The target is the bacterial regulator of nucleoside diphosphate kinase: MTKPKIIINDLDAERLDSLMAQPAYAGSAITEALNAELDRADIVTPQEIPANVVTMNSTVRFLDLISNEERTRTLVYPAALKDSNEQLSVMAPIGAALLGLHVNDEISWALPNGVETRVKVLEIVYQPEAAGEYHR

The starting binder is a nanobody: EVQLVESGGGLVQPGRSLTLSCAASGFILLFVVSGWYRQAPGKQRELVAAIKRTSINYADSVKGRFTISRDNAKNSIYLQMNSLRPEDTALYYCAAIRKLYGLEDWYWGQGTQVTVSS

Here is the predicted structure of the unmutated complex.
């Protein structure tokens, strides 16, 4: 199955690029996979990002197609993760797979270390950019 | 607004070196395809070197002599031109290409002249 086209705003892309360069993440399987995603993404400004695209700090309702569980989570950077019932790290496999997807997109995504993720975006409950918050 | 500003051109003797610089504003060069094109009088504009996040491509005529690089902190790309020849004489342009949904937007600098002669 062909991966869906993803769109990432350049603020998120820049922050993610900086995060992946930190010693804790450099060379990791998740970093390798996220670099590939950044290479294939359309990169736009926060003002240009469509309202139906998952961005950092978006609250997303999604279906985990492996577990068949529906979850709602706010996509965050690891340093902001305080409550895993409400938040999902972008450096976790599911979080990385969600970034840049449109509502109704499905992705089947495998890390180089064999971890597999399959998700479908059901709804974006809140997107900072759609609310005019271009700096979150 | 998007701006690309080239510098570093000049008159040099064959066999010498020059470094061209291109500073960008209005977008982040790391996340687009960017590079150098050149146009000699009476000729079509041609690719010299292109750089993406993870790959670099060179025209055959400059491989081994020219090196493209990017400084992300300065949002700039550079072209190191070694072993210059008279046929490298041209107006050199910085360019960047941004895509959205399969549509390409091209951005160009004003150009910087490189002249290689005795």

Residues are numbered sequentially along each chain, without an antibody numbering scheme. Every structure and binding effect here is computed, not measured.

The site combines an acidic helical face with neighbouring strands and loops. From the binder's CDR1, Ile28 rests on target Asp10 and Glu14, and Phe31 on Ala13, Glu14 and Ile43. Arg53 of CDR2 forms salt bridges with target Asp17 and Asp39, hydrogen-bonds to Asn35 and lies against Leu38. In CDR3, Arg98 pairs with target Glu48, while Leu100 covers target Ile7 and Val44. Binder Tyr101 sits against target Ile7, Pro50 and His102, with a hydrogen bond to His102 and a backbone hydrogen bond to Asp42.

It would seem that I28L+V32I+T54E+I56T leaves predicted affinity higher than at the start. Binder Leu28 still lies on target Asp10 and Glu14 and adds a backbone hydrogen bond to Asp10, while the longer Ile32 just reaches target Ile43. Binder Glu54 and Thr56 make no lasting contact. Elsewhere, binder Phe31 picks up target Asp17, and Lys52 bonds to the backbone of target Asp39. The credit cannot be divided, and all four substitutions pass into the running best.

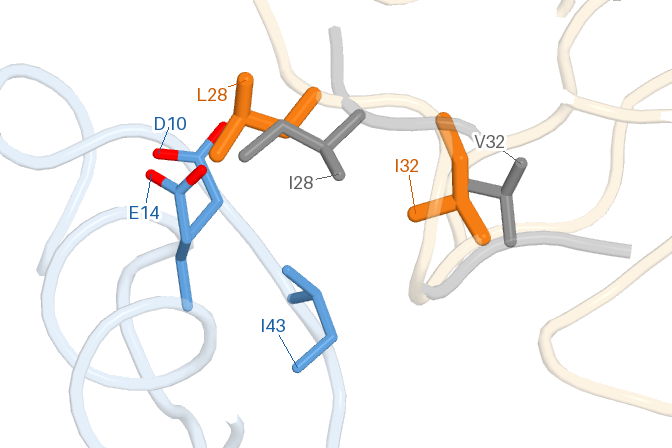
I28L and V32I beside target Asp10, Glu14 and Ile43, with old side chains gray, new ones orange and target residues blue. Here and below, any dashes link polar atoms that lie close in one sampled model; only those that persist from model to model count as bonds in the text.

If the binder is given L28F+F31I+L100A+G102L, it is expected to bind far worse than the running best. No reliable bound arrangement emerges. Binder Phe31 loses the ring that spans target Ala13, Glu14, Asp17 and Ile43, and alanine at 100 is probably too short to cover target Ile7 and Val44. Added bulk at binder positions 28 and 102 could also contribute.

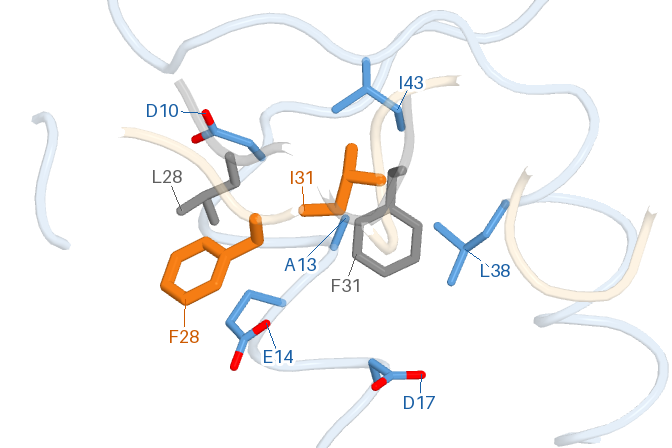
F31I and L28F with target Asp10, Ala13, Glu14, Asp17, Leu38 and Ile43.

The V33P+S34T+R98F mutant is predicted to bind more strongly. Binder position 98 gives up its salt bridge to target Glu48 and lays a ring on Thr45. An exposed ion pair often earns little after the cost of shedding water, so covering surface may be the better bargain. Binder Pro33 and Thr34 make no steady contact but might reshape CDR1, where Leu28 now reaches target Leu11 and Leu30 meets target Asp17. Although binder Lys52 loses its hydrogen bond, this becomes the running best.

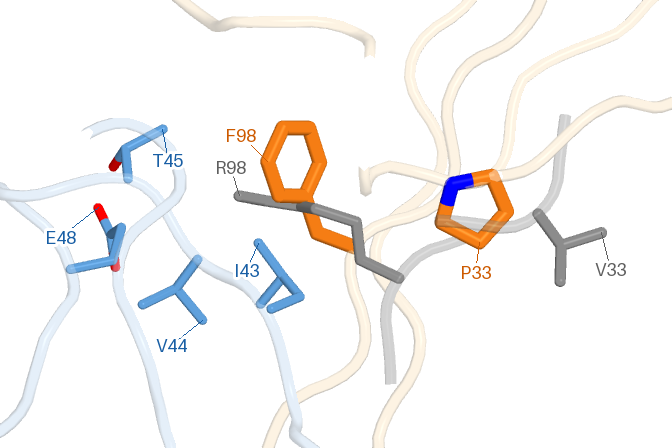
R98F and V33P with target Ile43, Val44, Thr45 and Glu48.

Now, when it comes to F27N+F31N, modelled binding gets far worse. The binder can no longer be placed with confidence. In the running best, its Phe27 only grazes target Asp10 and Thr45, whereas its Phe31 nestles among target Ala13, Asp17, Leu38 and Ile43. A small polar amide is a poor match for that largely nonpolar patch, making F31N the likelier cause.

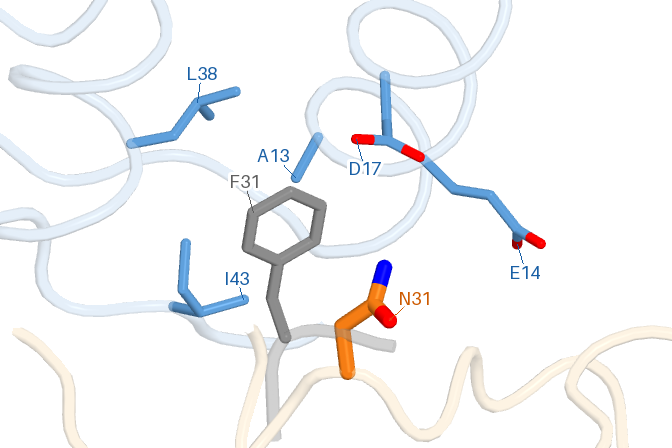
F31N laid onto the earlier design's pose, among target Ala13, Asp17, Leu38 and Ile43.

Consider I32W+R53N+L100N. Relative to the running best, predicted affinity is sharply lowered. Without a dependable complex, only the old contacts offer clues. Asparagine lacks the charge and reach with which binder Arg53 joins target Asp17 and Asp39, and at binder position 100 it offers a polar group to target Ile7 and Val44. Binder Trp32 may also crowd target Ile43.

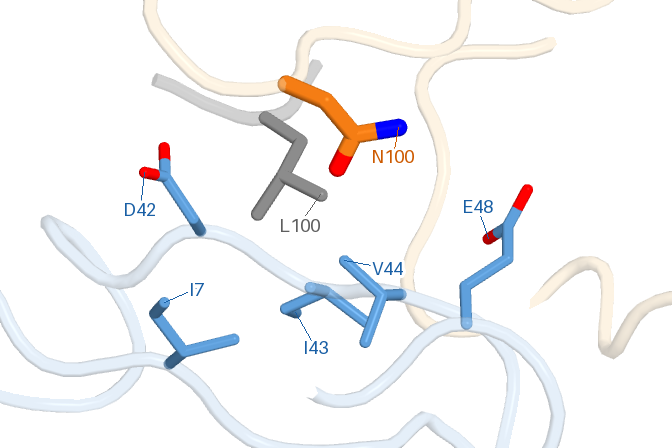
L100N near target Ile7, Asp42, Ile43, Val44 and Glu48.

It would seem that G26Y+R53M+F98L+Y101R leaves computed affinity much lower. The binder's placement becomes uncertain. Methionine at 53 is long but cannot form salt bridges, and arginine at 101 removes the ring that fits against target Ile7, Pro50 and His102. Either loss could outweigh the changes at binder positions 26 and 98, both near target Thr45.

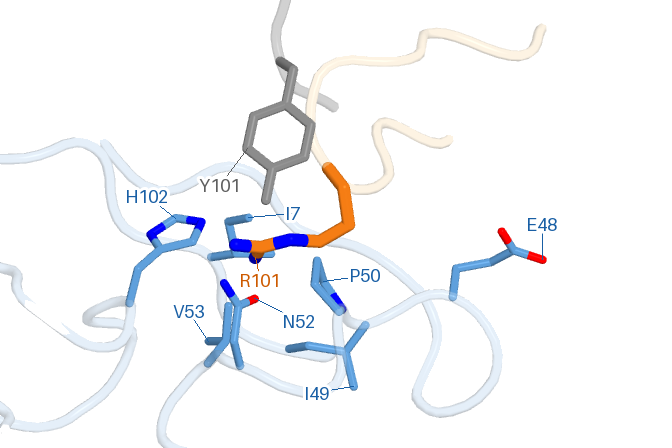
Y101R laid onto the earlier design's pose, near target Ile7, Glu48, Pro50 and His102.

Given L28I+S55E, the binder is expected to bind the target better. The contacts do not explain why. Binder Ile28 keeps the backbone hydrogen bond to target Asp10 and touches Asp10, Leu11 and Glu14 just as leucine does, and neither serine nor glutamate at 55 engages the target steadily. Both substitutions join the running best, returning position 28 to its starting residue.

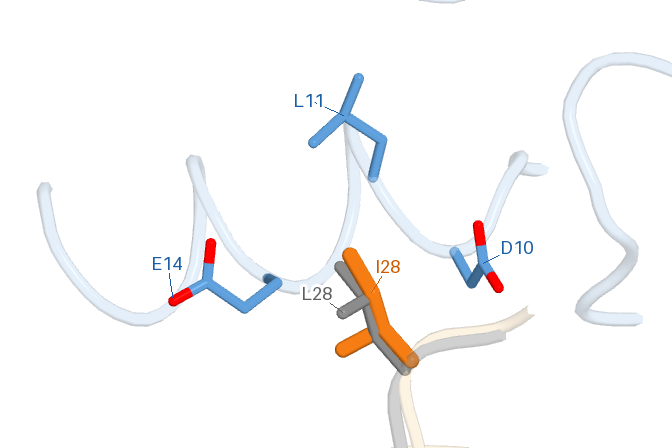
L28I against target Asp10, Leu11 and Glu14.

The F27H+R53H mutant binds far less strongly in the prediction. It finds no convincing position on the target. Since binder Phe27 is peripheral to the interface, suspicion falls on His53, which is shorter than arginine and mostly neutral, and so poorly equipped to bridge target Asp17 and Asp39. A role for Phe27 in supporting CDR1 remains possible.

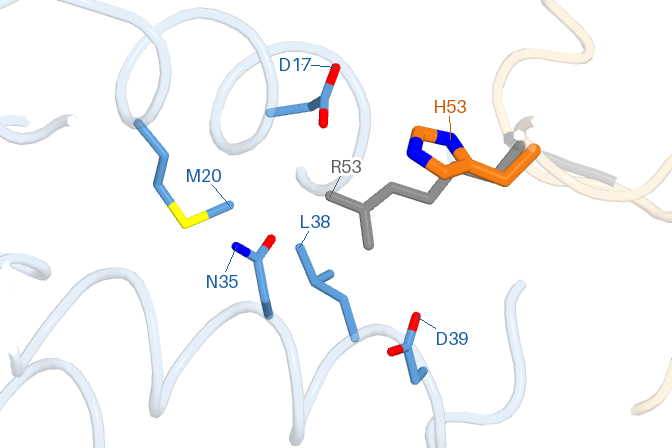
R53H laid onto the earlier design's pose, facing target Asp17, Asn35 and Asp39.

When it comes to F98L+L100S, predicted binding gets much worse. Binder Leu98 only brushes target Thr45, and Ser100 lets go of target Ile7 and Val44. The loss spreads to binder Tyr101, which parts from target Ile7 and drops its hydrogen bonds to Asp42 and His102. A new salt bridge from binder Lys99 to target Asp42 does not compensate. Phe98 and Leu100 may therefore help seat the tyrosine as well as making contacts themselves.

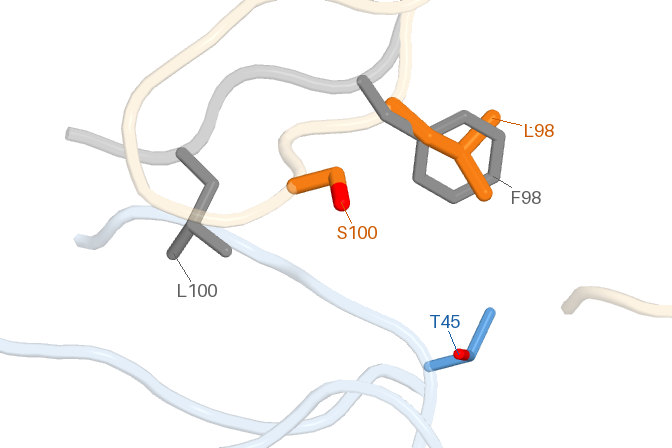
L100S and F98L with target Thr45, the old binder laid onto the new pose.

Consider I28L+F98R. Against the running best, modelled affinity is greatly lowered. Binder Arg98 recovers its salt bridge to target Glu48, and Lys52 its bond to the backbone of target Asp39, but the ring on target Thr45 is gone and binder Leu28 misses target Leu11. Leucine does reach Leu11 in the earlier design carrying Phe98, so the change at 98 may alter how the whole binder sits.

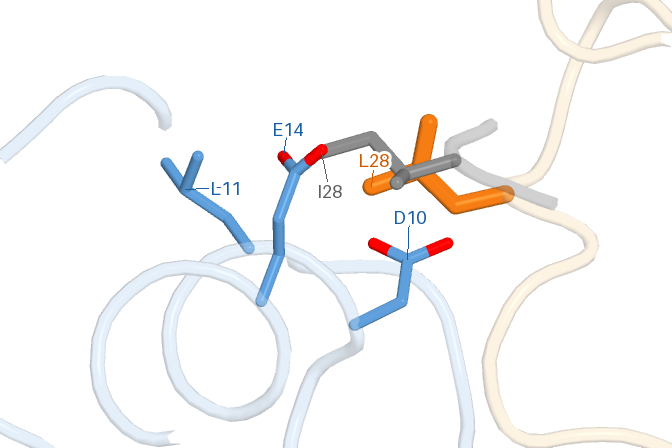
I28L beside target Asp10, Leu11 and Glu14.

It appears that I28V+K52Y+R53L+F98L leaves predicted affinity far lower. No well-defined complex results. CDR2 loses the positive charges of Lys52 and Arg53 next to target Asp39, which plausibly spoils its match to the acidic face. The smaller side chains at binder positions 28 and 98 also have less surface to offer target Leu11 and Thr45.

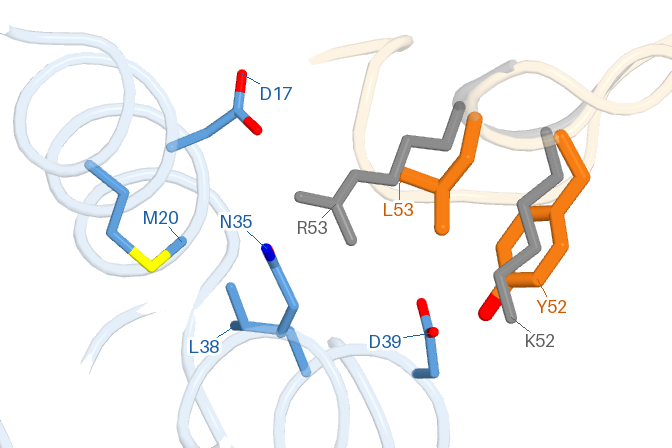
R53L and K52Y laid onto the earlier design's pose, near target Asp17, Asn35 and Asp39.

If the binder is given I32F+R53S+L100I, it is predicted to bind far worse. Its position is unresolved. Serine cannot replace the salt bridges of binder Arg53, which may be explanation enough. The other substitutions stay hydrophobic but change shape against target Ile43, Ile7 and Val44, and this mutant cannot tell us whether they would be tolerated alone.

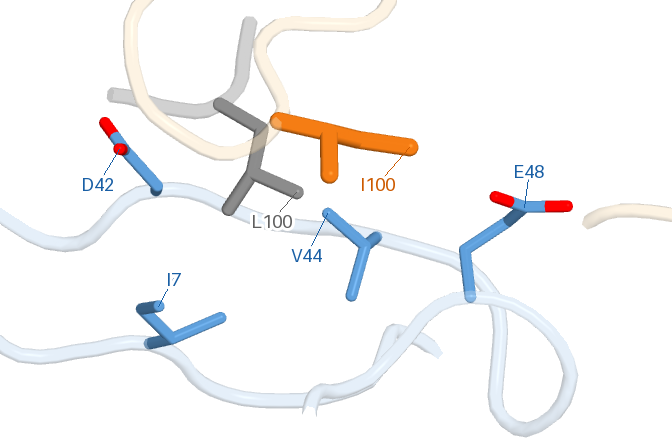
L100I laid onto the earlier design's pose, by target Ile7, Asp42, Val44 and Glu48.

The I28K+R53Y+K99N mutant is computed to bind much less strongly. There is no trustworthy model of the pair. Lysine at 28 might look suited to target Asp10 and Glu14, but it replaces a compact hydrophobe that also touches target Leu11. Tyrosine at 53 removes the charge facing target Asp17 and Asp39, probably a greater loss than binder Lys99, which only skims the target.

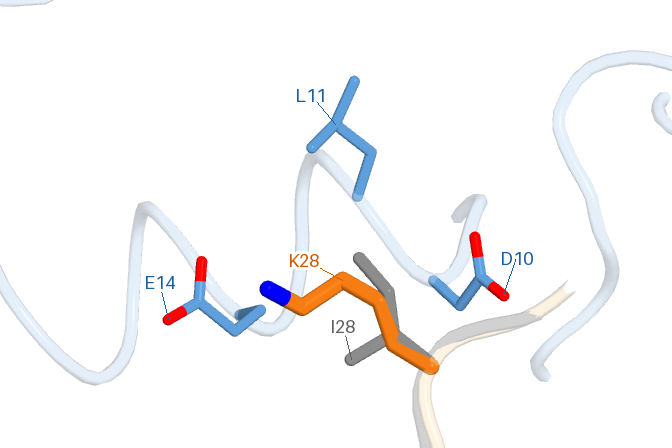
I28K laid onto the earlier design's pose, by target Asp10, Leu11 and Glu14.

Now, with I28R+L100M+Y101G, expected binding gets far worse. Binder Arg53 is retained, yet no secure placement is found. Glycine at 101 deletes the side chain lying against target Ile7, Pro50 and His102 and probably loosens CDR3. That is the obvious suspect, though the charge at binder position 28 and the more flexible methionine at 100 may share the blame.

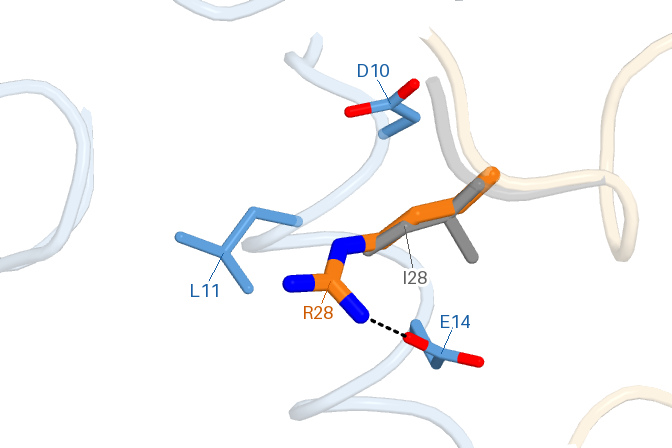
I28R with target Asp10, Leu11 and Glu14.

Consider L30S+E55S+F98R. Predicted affinity falls far below that of the running best. Binder Ser30 loses leucine's hold on target Glu14 and Asp17, position 55 stays out of contact, and Arg98 again trades target Thr45 for Glu48. Binder Lys52 and Arg53 gain hydrogen bonds to the target backbone, but Ile28 leaves target Leu11 and Phe31 exchanges target Leu38 for Glu14. The polar gains seem not to repay the lost nonpolar packing.

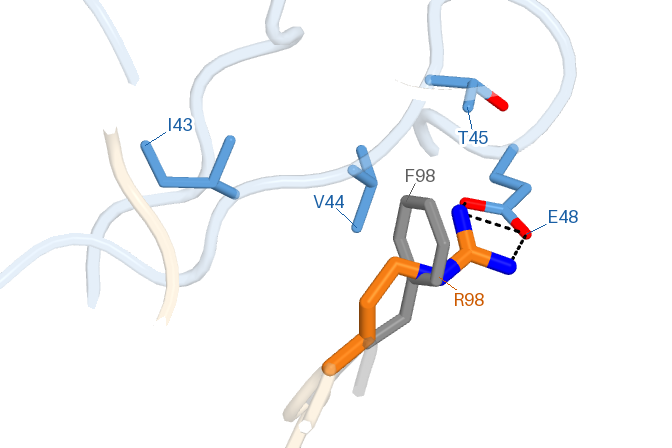
F98R near target Ile43, Val44, Thr45 and Glu48.

It would seem that I28L+L30R+F98R leaves modelled affinity much lower. Both new arginines find partners, binder Arg30 with target Asp17 and binder Arg98 with target Glu48. Yet CDR1 once more slips off target Leu11 and Leu38, with Phe31 picking up target Glu14 instead. Matching more of the target's negative charges is apparently no substitute for that packing.

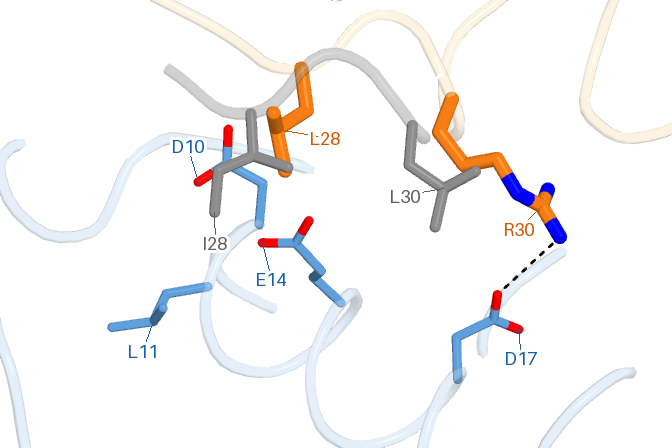
I28L and L30R with target Asp10, Leu11, Glu14 and Asp17.

Given L100W+Y101V, the binder is expected to bind far worse. Its bound orientation cannot be established. Tryptophan may be too large for leucine's place on target Ile7 and Val44, while valine has neither tyrosine's reach toward target Pro50 and His102 nor its hydroxyl. Hydrophobicity alone seems insufficient in this part of CDR3.

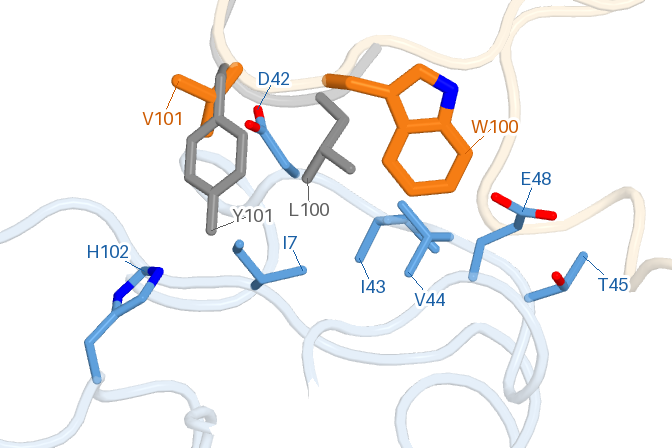
L100W and Y101V laid onto the earlier design's pose, near target Ile7, Asp42, Val44 and His102.

The G26N+I32F+L100Y mutant is predicted to bind far less strongly. It yields no credible docked structure. Aromatic rings replace binder Ile32 on target Ile43 and binder Leu100 on target Ile7 and Val44, so crowding is a reasonable guess. Losing binder Gly26, at the edge of the interface, could also restrict the CDR1 backbone.

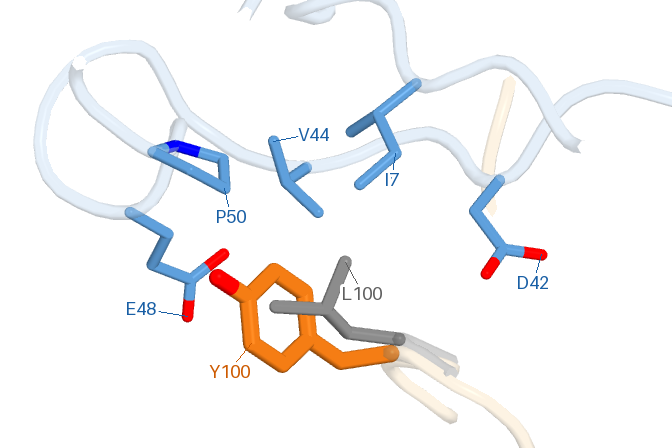
L100Y with target Ile7, Asp42, Val44, Glu48 and Pro50.

The best design overall is the one reached with L28I+S55E. It differs from the start by V32I+V33P+S34T+T54E+S55E+I56T+R98F, has a confidently modelled interface and is predicted to bind far better.

Its sequence is: EVQLVESGGGLVQPGRSLTLSCAASGFILLFIPTGWYRQAPGKQRELVAAIKREETNYADSVKGRFTISRDNAKNSIYLQMNSLRPEDTALYYCAAIFKLYGLEDWYWGQGTQVTVSS

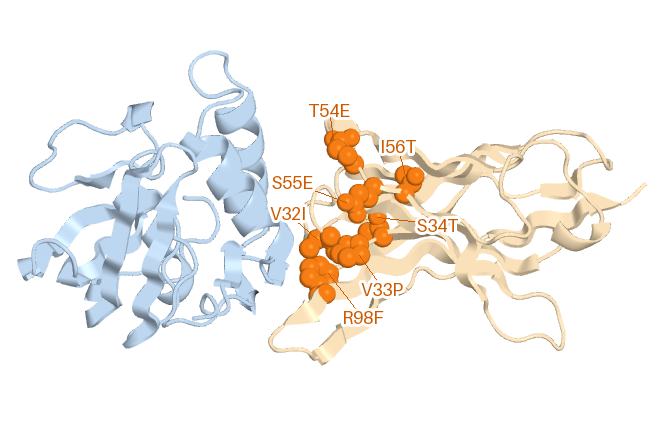
The whole final complex, with the target pale blue, the binder pale orange and side chains that differ from the start as orange spheres.

The predictions favor a binder that meets this acidic target with one well-placed arginine and otherwise relies largely on fitted hydrophobic side chains. That arginine is Arg53, between target Asp17 and Asp39. In CDR1 they favor a branched aliphatic residue at 28 reaching target Leu11, leucine at 30 over target Glu14 and Asp17, phenylalanine at 31 against target Ala13, Leu38 and Ile43, and isoleucine at 32 beside it. In CDR3 they favor Phe98 on target Thr45, Leu100 on target Ile7 and Val44, and Tyr101 against target Pro50 and His102.

They disfavor designs that replace binder Arg53, remove the rings at 31 or 101, change the size, shape or polarity of Leu100, or trade packing at 30 and 98 for salt bridges. Every mutant combines substitutions, so these preferences are inferred from recurring patterns, and they are best supported at binder positions 53, 98 and 100.